# Editing a nanobody against a helix-turn-helix protein

The target is a helix-turn-helix family protein from Xanthomonadaceae, possibly one domain of it.

Target sequence: MLRLIDSEAQALRVSIAAGHFKLDYIAACIGKSRAYVSRMQTGERPIPRKLVAPLCAATGTYLLRQYIELQAALDRRDVCQVSYVAGLLRAS

Starting nanobody: QVQLQESGGGLVQAGGSLRLSCTASGRTFSRYEMGWFRQAPGKDREFVAAITRLGRPLDNAGSVKGRFTISRDNAKNTVYLQMNSLKPEDTAVYYCAAGRGGGYKYPEEWKYWGQGTQVTVSS

Predicted structure:
């Protein structure tokens, strides 16, 4: 499931769609306009980290947080792989 | 740390076409959104097009809608911009950018940039 999500915006869009929520409802839950939520789910506007917990609570799913955490874990793995290859080149 | 290199720029007559390519170094390309921006002399860098890490087009600037198409090939670490029906006002340095998502129309939201490739459209 998470590997098919291509962005934070898509994770939010799927979360809203899965619960059949109206954007006005989500916006009210997080204290933003409908347009603000619409732009976050298209990717036009970034999703501030402080809104992640309210968005997960409003949509009843942790998909957005899980996506963000997966990307952070993969970043750490990528750093490890680069460091390992660099070490091999120095040793040779 | 991603190094980006654009290619495919050049001189073309109005009404013509070009395809820009941007190749990324390393194994992390498939984890980034990719975008194209352009900058004409004396103007700010402006958004052209963006695509998600898995290849879903996000948006195009209004001035290029219907004429430019963004695509990517993650196996080749390459993003493309197919530019059709070129106009003199498309003349600019075109920049490839890589980012982690969110705010795709804003240059400040993109972490890595190529050095640019010149596109010149003569009338």
């Amino acid at each position: 499931m998470l590997r098919l999500i291509d962005s934070e915006a898509q994770a939010l869009r799927v979360s809203i769609a899965a619960g059949h929520f109206k954007l006005d409802y989500i916006a009210a839950c997080i204290g933003k306009s409908r347009a603000y939520v619409s732009r976050m789910q298209t990717g036009e506007r970034p999703i501030p980290r402080k809104l992640v917990a309210p968005l997960c609570a409003a949509t009843g799913t942790y998909l957005l947080r899980q996506y963000i955490e997966l990307q952070a874990a993969l970043d750490r793995r990528d750093v490890c792989q680069v460091s390992y290859v660099a070490g091999l080149l120095r040793a040779s | 740390q991603v190094q980006l290199q654009e290619s495919g720029g050049g001189l073309v007559q109005a009404g013509g076409s070009l395809r820009l390519s941007c190749t990324a170094s390393g194994r992390t390309f498939s984890r980034y959104e990719m975008g194209w921006f352009r900058q004409a002399p004396g103007k700010d860098r402006e958004f052209v097009a963006a695509i998600t890490r898995l290849g879903r087009p996000l948006d195009n600037a209004g001035s290029v809608k219907g004429r430019f198409t963004i695509s990517r090939d993650n196996a080749k670490n390459t993003v493309y911009l197919q530019m059709n029906s070129l106009k003199p006002e498309d003349t600019a340095v075109y920049y490839c950018a890589a980012g982690r998502g969110g705010g795709y129309k804003y240059p400040e939201e993109w972490k890595y940039w190529g050095q640019g490739t010149q596109v010149t459209v003569s009338s």

The site includes target residues 3–10, a turn spanning 42–46, and a helix face from 67 to 78. All three patches carry acids, notably target D6, E44, D75 and D78. Numbering is sequential along each chain, and residues belong to the binder unless marked as the target's.

Every structure and outcome here is a computed prediction, with nothing measured at the bench. Each trial edits the running best, initially the starting nanobody.

## Trial 1: T to K at position 28, R to L at 53, R to N at 56, Y to Q at 104

T28 touches target D78, R53 hydrogen-bonds to target I5 and Y67, R56 pairs with target D6, and Y104 lies against target G43 and E44. These edits greatly reduce predicted binding. No reliable pose emerges, possibly because CDR2 loses two positive charges beside an aspartate.

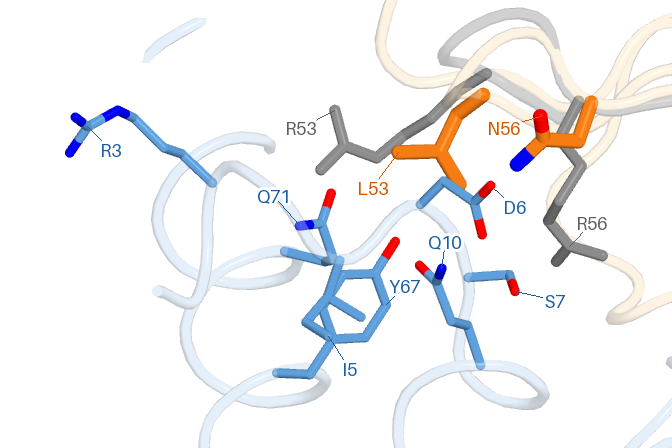
Edits at 53 and 56 on the earlier pose, near target D6 and Y67 (old side chains gray, new orange, target blue). Each close-up shows one of several predicted models, with close polar atoms joined by dashes; a bond that most other predictions lack is treated as absent in the text.

## Trial 2: R to Q at position 100, G to S at 102 and 103, Y to F at 104

In CDR3, R100 pairs with target D75, G102 grazes the target turn, and G103 and Y104 form backbone hydrogen bonds with target G43. Set against the running best, the variant is a far weaker predicted binder. Its placement is uncertain; serine may disfavor backbone shapes that glycine allows.

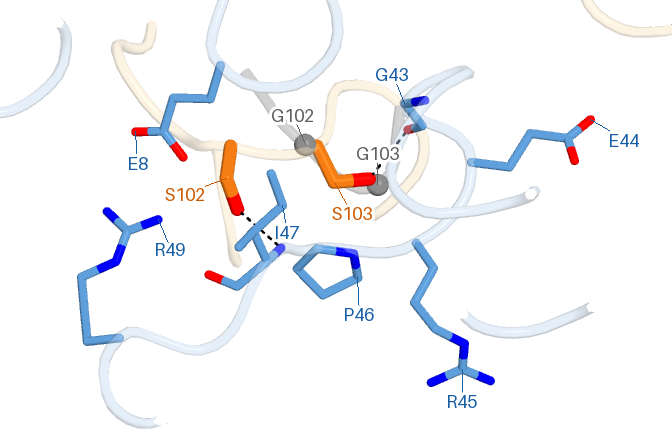
G to S at positions 102 and 103, near target G43 to P46.

## Trial 3: R to Y at position 56, G to R at 103, Y to L at 106

R56 pairs with target D6, G103 bonds to target G43, and Y106 brushes target E44. With these edits, binding would probably be severely compromised. New contacts are unclear, but a lost salt bridge or a crowded turn could be responsible.

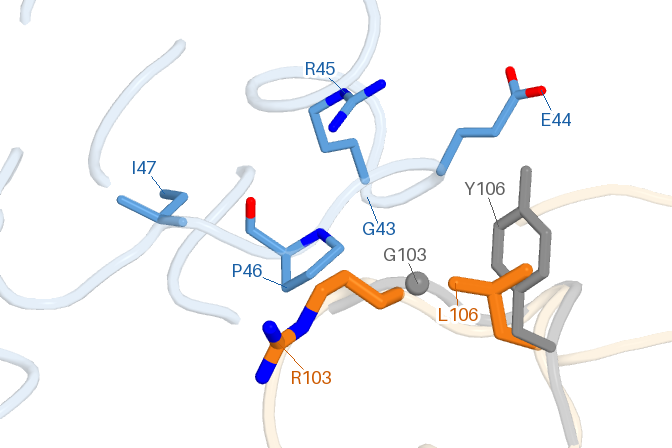
Edits at 103 and 106 on the earlier pose, near target G43 and E44.

## Trial 4: R to N at position 31, L to Y at 54, Y to N at 104, E to G at 109

R31 in CDR1 bridges target D75 and D78, L54 touches target L4 and D6, Y104 lines the target turn, and E109 grazes target P46. Carrying these edits, the nanobody is predicted to bind far worse. It finds no convincing pose, perhaps because asparagine lacks R31's reach and charge.

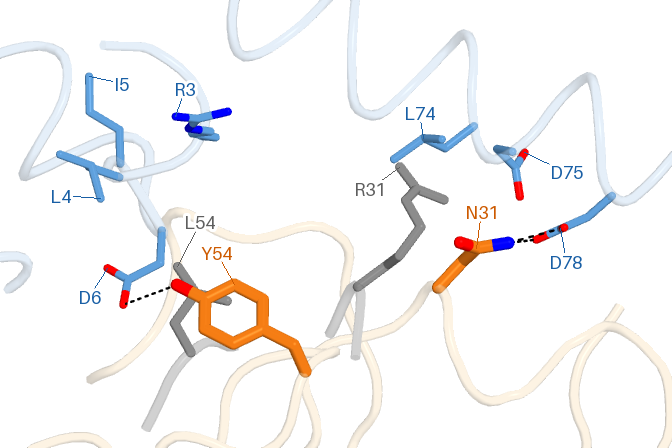
Edits at 31 and 54, near target L4, D75 and D78.

## Trial 5: R to T at position 31, L to Y at 54, Y to H at 104

R31 also hydrogen-bonds to target Q71, while L54 and Y104 rest on target L4 and E44, respectively. The edits sharply reduce modelled binding. The complex is unresolved, and with these three positions again changing together, their effects cannot be separated.

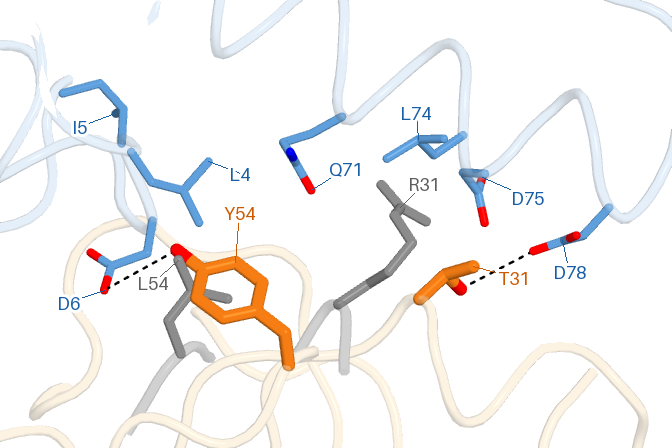
Edits at 31 and 54, near target D6, Q71 and D78.

## Trial 6: L to Y at position 54, L to V at 58, G to Y at 103, Y to F at 106

L54 meets target L4 and G103 bonds to target G43; L58 and Y106 skim target T42 and E44, respectively. The variant is a much weaker predicted binder than the running best. No dependable pose results; the added rings may be too bulky.

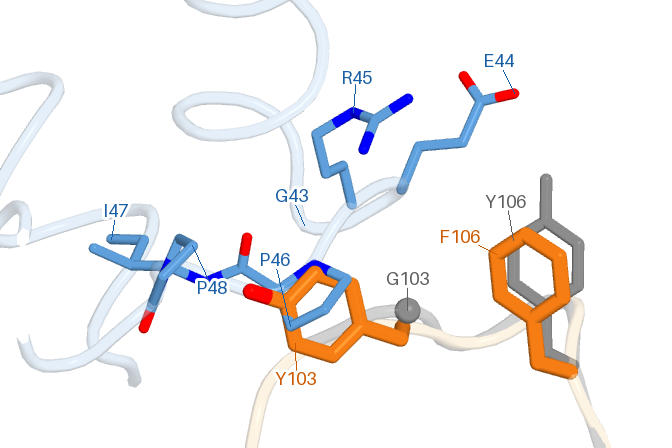
Edits at 103 and 106 on the earlier pose, near target G43 to P46.

## Trial 7: G to I at position 99, G to D at 101, K to R at 105, E to Y at 109

Neither glycine has a steady target contact, K105 pairs with target E44, and E109 grazes target P46. With these edits, binding would probably be improved, and all four carry forward.

R105 keeps the salt bridge, and Y109 settles against target P46. Aromatic rings suit proline's nonpolar face, which may explain the gain, though no edit is isolated. I99 makes no steady contact. There are apparent costs: D101 and D59 approach like charges at target E8 and E44, respectively, R31 loses packing against target D75, and L54 leaves target L4.

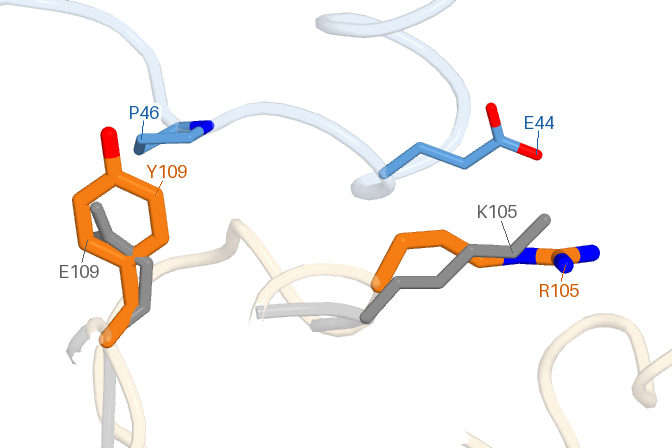
Edits at 105 and 109, beside target E44 and P46.

## Trial 8: R to L at position 31, R to W at 53, R to Y at 56, G to W at 103

R31 engages the target's acidic helix, R53 and R56 meet target D6, and G103 bonds to target G43. So edited, the nanobody is expected to bind far worse. It cannot be placed confidently; neutral, bulky replacements probably complement these acids poorly.

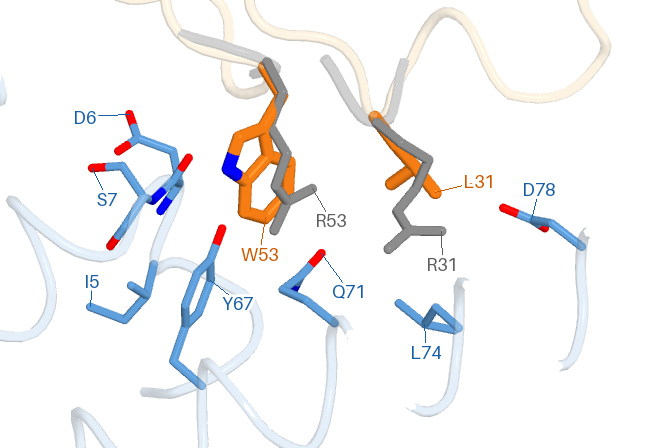
Edits at 31 and 53 on the earlier pose, near target D6, Y67 and D78.

## Trial 9: T to V at position 52, R to K at 56, G to D at 103, R to K at 105

T52 and R56 hold target D6, G103 bonds to target G43, and R105 pairs with target E44. The edits cut predicted binding steeply. The pose is uncertain, but valine lacks threonine's hydrogen-bonding hydroxyl, and D103 might repel target E44.

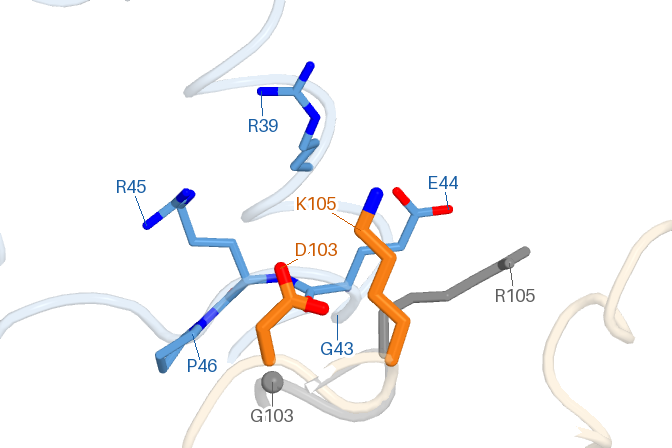
Edits at 103 and 105 on the earlier pose, near target G43 and E44.

## Trial 10: E to S at position 33, R to Y at 56, D to Y at 101, G to D at 102

E33 brushes target S7, R56 pairs with target D6, D101 neighbors target E8, and G102 skims the target turn. Against the running best, this is a far weaker modelled binder. No clear pose forms; losing R56 or G102 may outweigh any relief of charge repulsion.

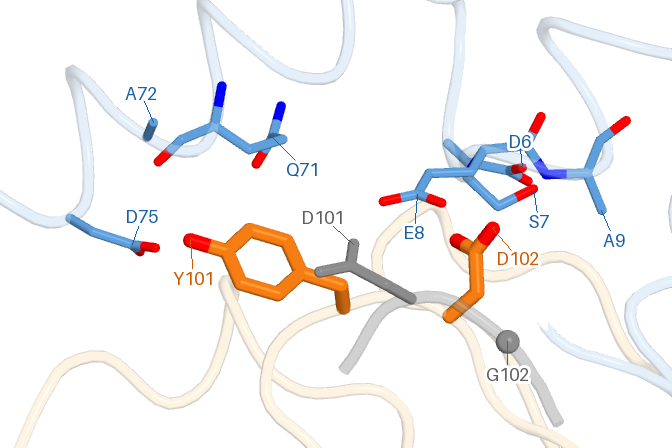
Edits at 101 and 102 on the earlier pose, near target E8 and D75.

## Trial 11: E to T at position 33, P to K at 107, W to Y at 110

E33 lightly touches target S7, while P107 and W110 lack steady target contacts. With these edits, binding would probably improve, and all three join the running best.

None of the new residues holds the target steadily, although L54 regains target L4. The contacts explain little here. A more positive charge facing an acidic site, or a better loop shape, might contribute.

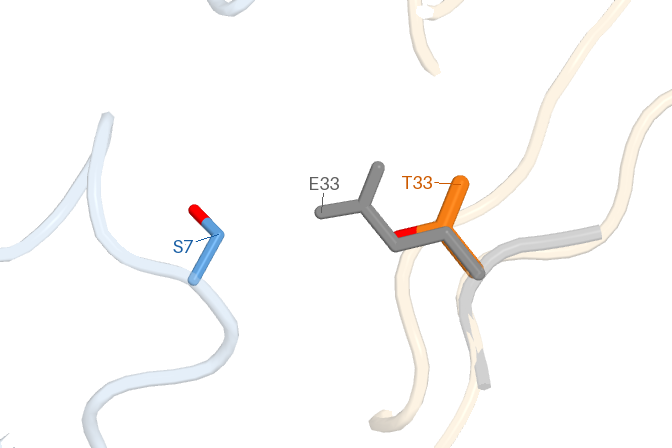
E to T at position 33, near target S7.

## Trial 12: R to I at position 53, L to M at 54, Y to D at 104 and 106

R53 and L54 rest against target D6; Y104 touches target E44, as Y106 does faintly. Carrying these edits, the design is predicted to bind much worse. Its contacts are unresolved, but isoleucine cannot make side-chain hydrogen bonds, and the aspartates may repel target E44.

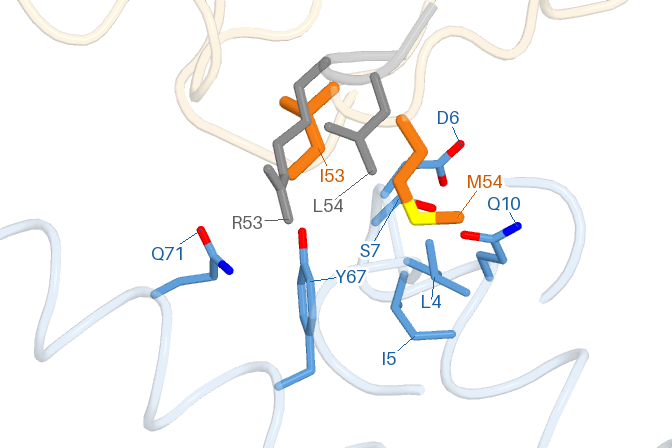
Edits at 53 and 54 on the earlier pose, near target L4, D6 and Y67.

## Trial 13: L to N at position 58, G to S at 103, Y to L at 106

L58 grazes target T42, G103 bonds to target G43, and Y106 brushes target E44. The computed effect is a large reduction in binding.

N58 still grazes and L106 loses contact. S103 bonds instead to the backbone of target E44 and touches target R45. D101 gains a salt bridge to target R49, but R105 loses its own to target E44, and R53 its bond to target Y67. The rearrangement apparently costs more than it returns.

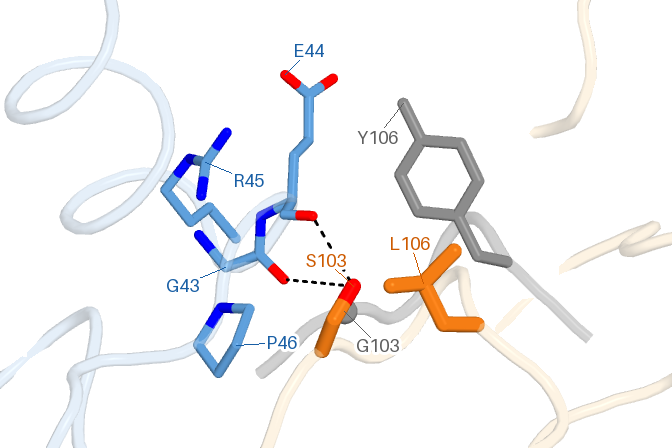
Edits at 103 and 106, beside target E44 and R45.

## Trial 14: T to S at position 52, R to S at 100, D to N at 101, K to A at 107

T52 hydrogen-bonds to target D6, R100 pairs with target D75, D101 neighbors target E8, and K107 has no steady partner. The variant is a far weaker predicted binder than the running best.

S52 preserves its contacts and N101 removes a like-charge pairing, but S100 loses the salt bridge and R31 loses one bond to target Q71. A looser hold on that helix is a plausible cause.

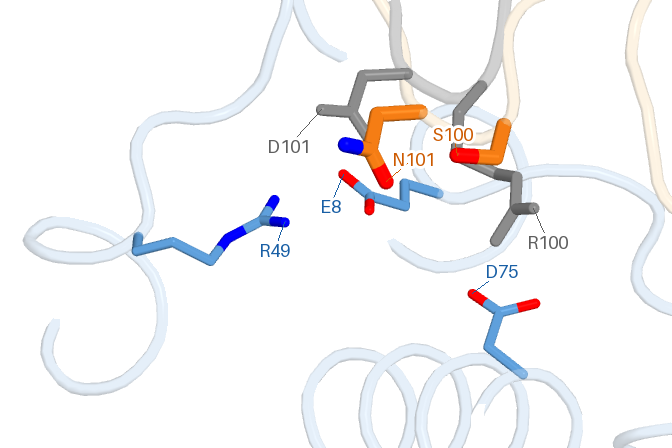
Edits at 100 and 101, near target E8, R49 and D75.

## Trial 15: T to S at position 52, G to R at 102, R to M at 105, Y to F at 109

T52 bonds to target D6, G102 skims the target turn, R105 pairs with target E44, and Y109 covers target P46. With these edits, binding would probably suffer badly. No trustworthy pose appears; methionine cannot form a salt bridge, and R102 may crowd the turn.

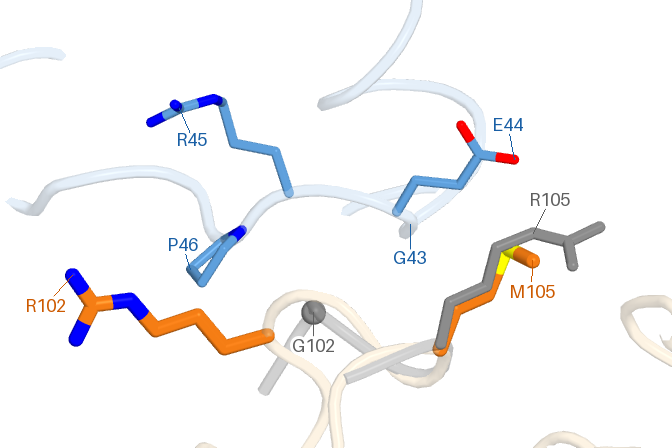
Edits at 102 and 105 on the earlier pose, near target E44 and P46.

## Trial 16: R to Q at position 53, G to K at 103, Y to N at 104

R53 links target I5 and Y67, while G103 and Y104 bond to target G43. Bearing these edits, the nanobody is expected to bind far worse. Its placement is unclear, possibly because both CDR2 and CDR3 are disturbed.

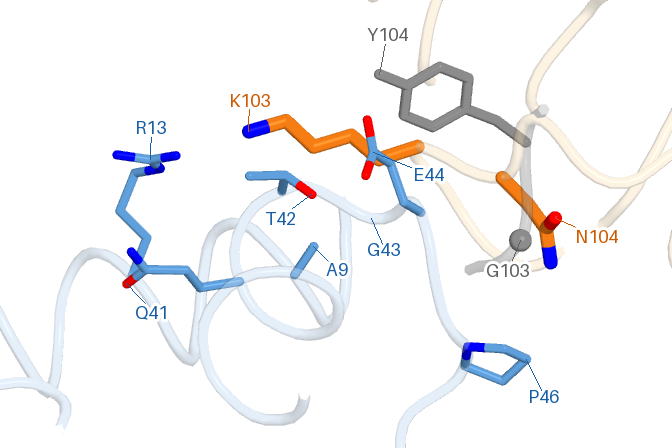
Edits at 103 and 104 on the earlier pose, near target G43 and E44.

## Trial 17: R to K at position 31, G to H at 102, Y to I at 109

R31 holds target Q71, L74, D75 and D78, G102 grazes the target turn, and Y109 rests on target P46. The edits greatly reduce predicted binding. No pose is reliable. Lysine keeps the charge but may not reproduce arginine's branching hydrogen bonds, and either CDR3 edit could also matter.

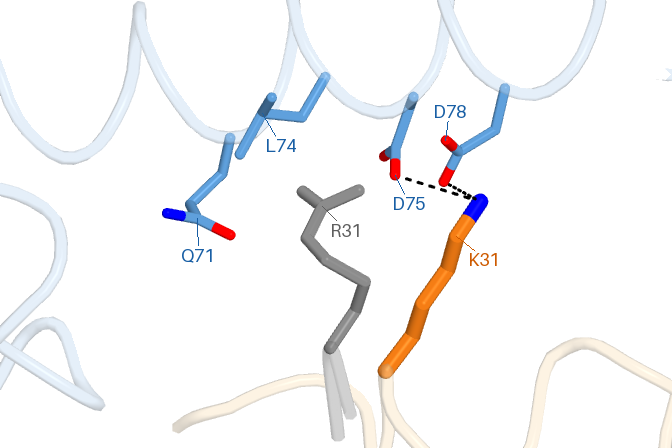
R to K at position 31, near target Q71, D75 and D78.

## What this target wants

The overall best combines the edits of trials 7 and 11. It is predicted to bind far better than the start, with moderate confidence in its interface.

Final sequence: QVQLQESGGGLVQAGGSLRLSCTASGRTFSRYTMGWFRQAPGKDREFVAAITRLGRPLDNAGSVKGRFTISRDNAKNTVYLQMNSLKPEDTAVYYCAAIRDGGYRYKEYYKYWGQGTQVTVSS

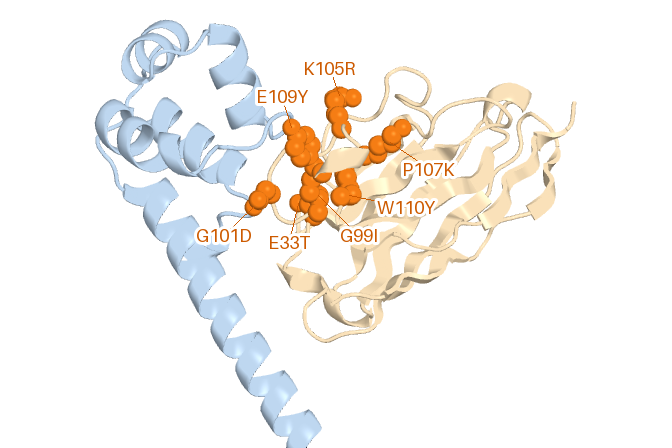
The final complex, with the target pale blue, the binder pale orange and changed side chains as orange spheres.

The predictions favor arginines facing the target's acids: R31 at target D75 and D78, R100 at target D75, R53 and R56 around target D6, and R105 at target E44, where lysine also pairs. They favor a hydroxyl at 52 for target D6, leucine at 54 against target L4, and tyrosines at 104 and 109 along the target turn, with glycines at 102 and 103 likely allowing a close backbone fit.

They argue against removing those positive charges, replacing Y104, or adding side chains at 102 and 103. Because every trial combines edits, each single-position preference remains an inference.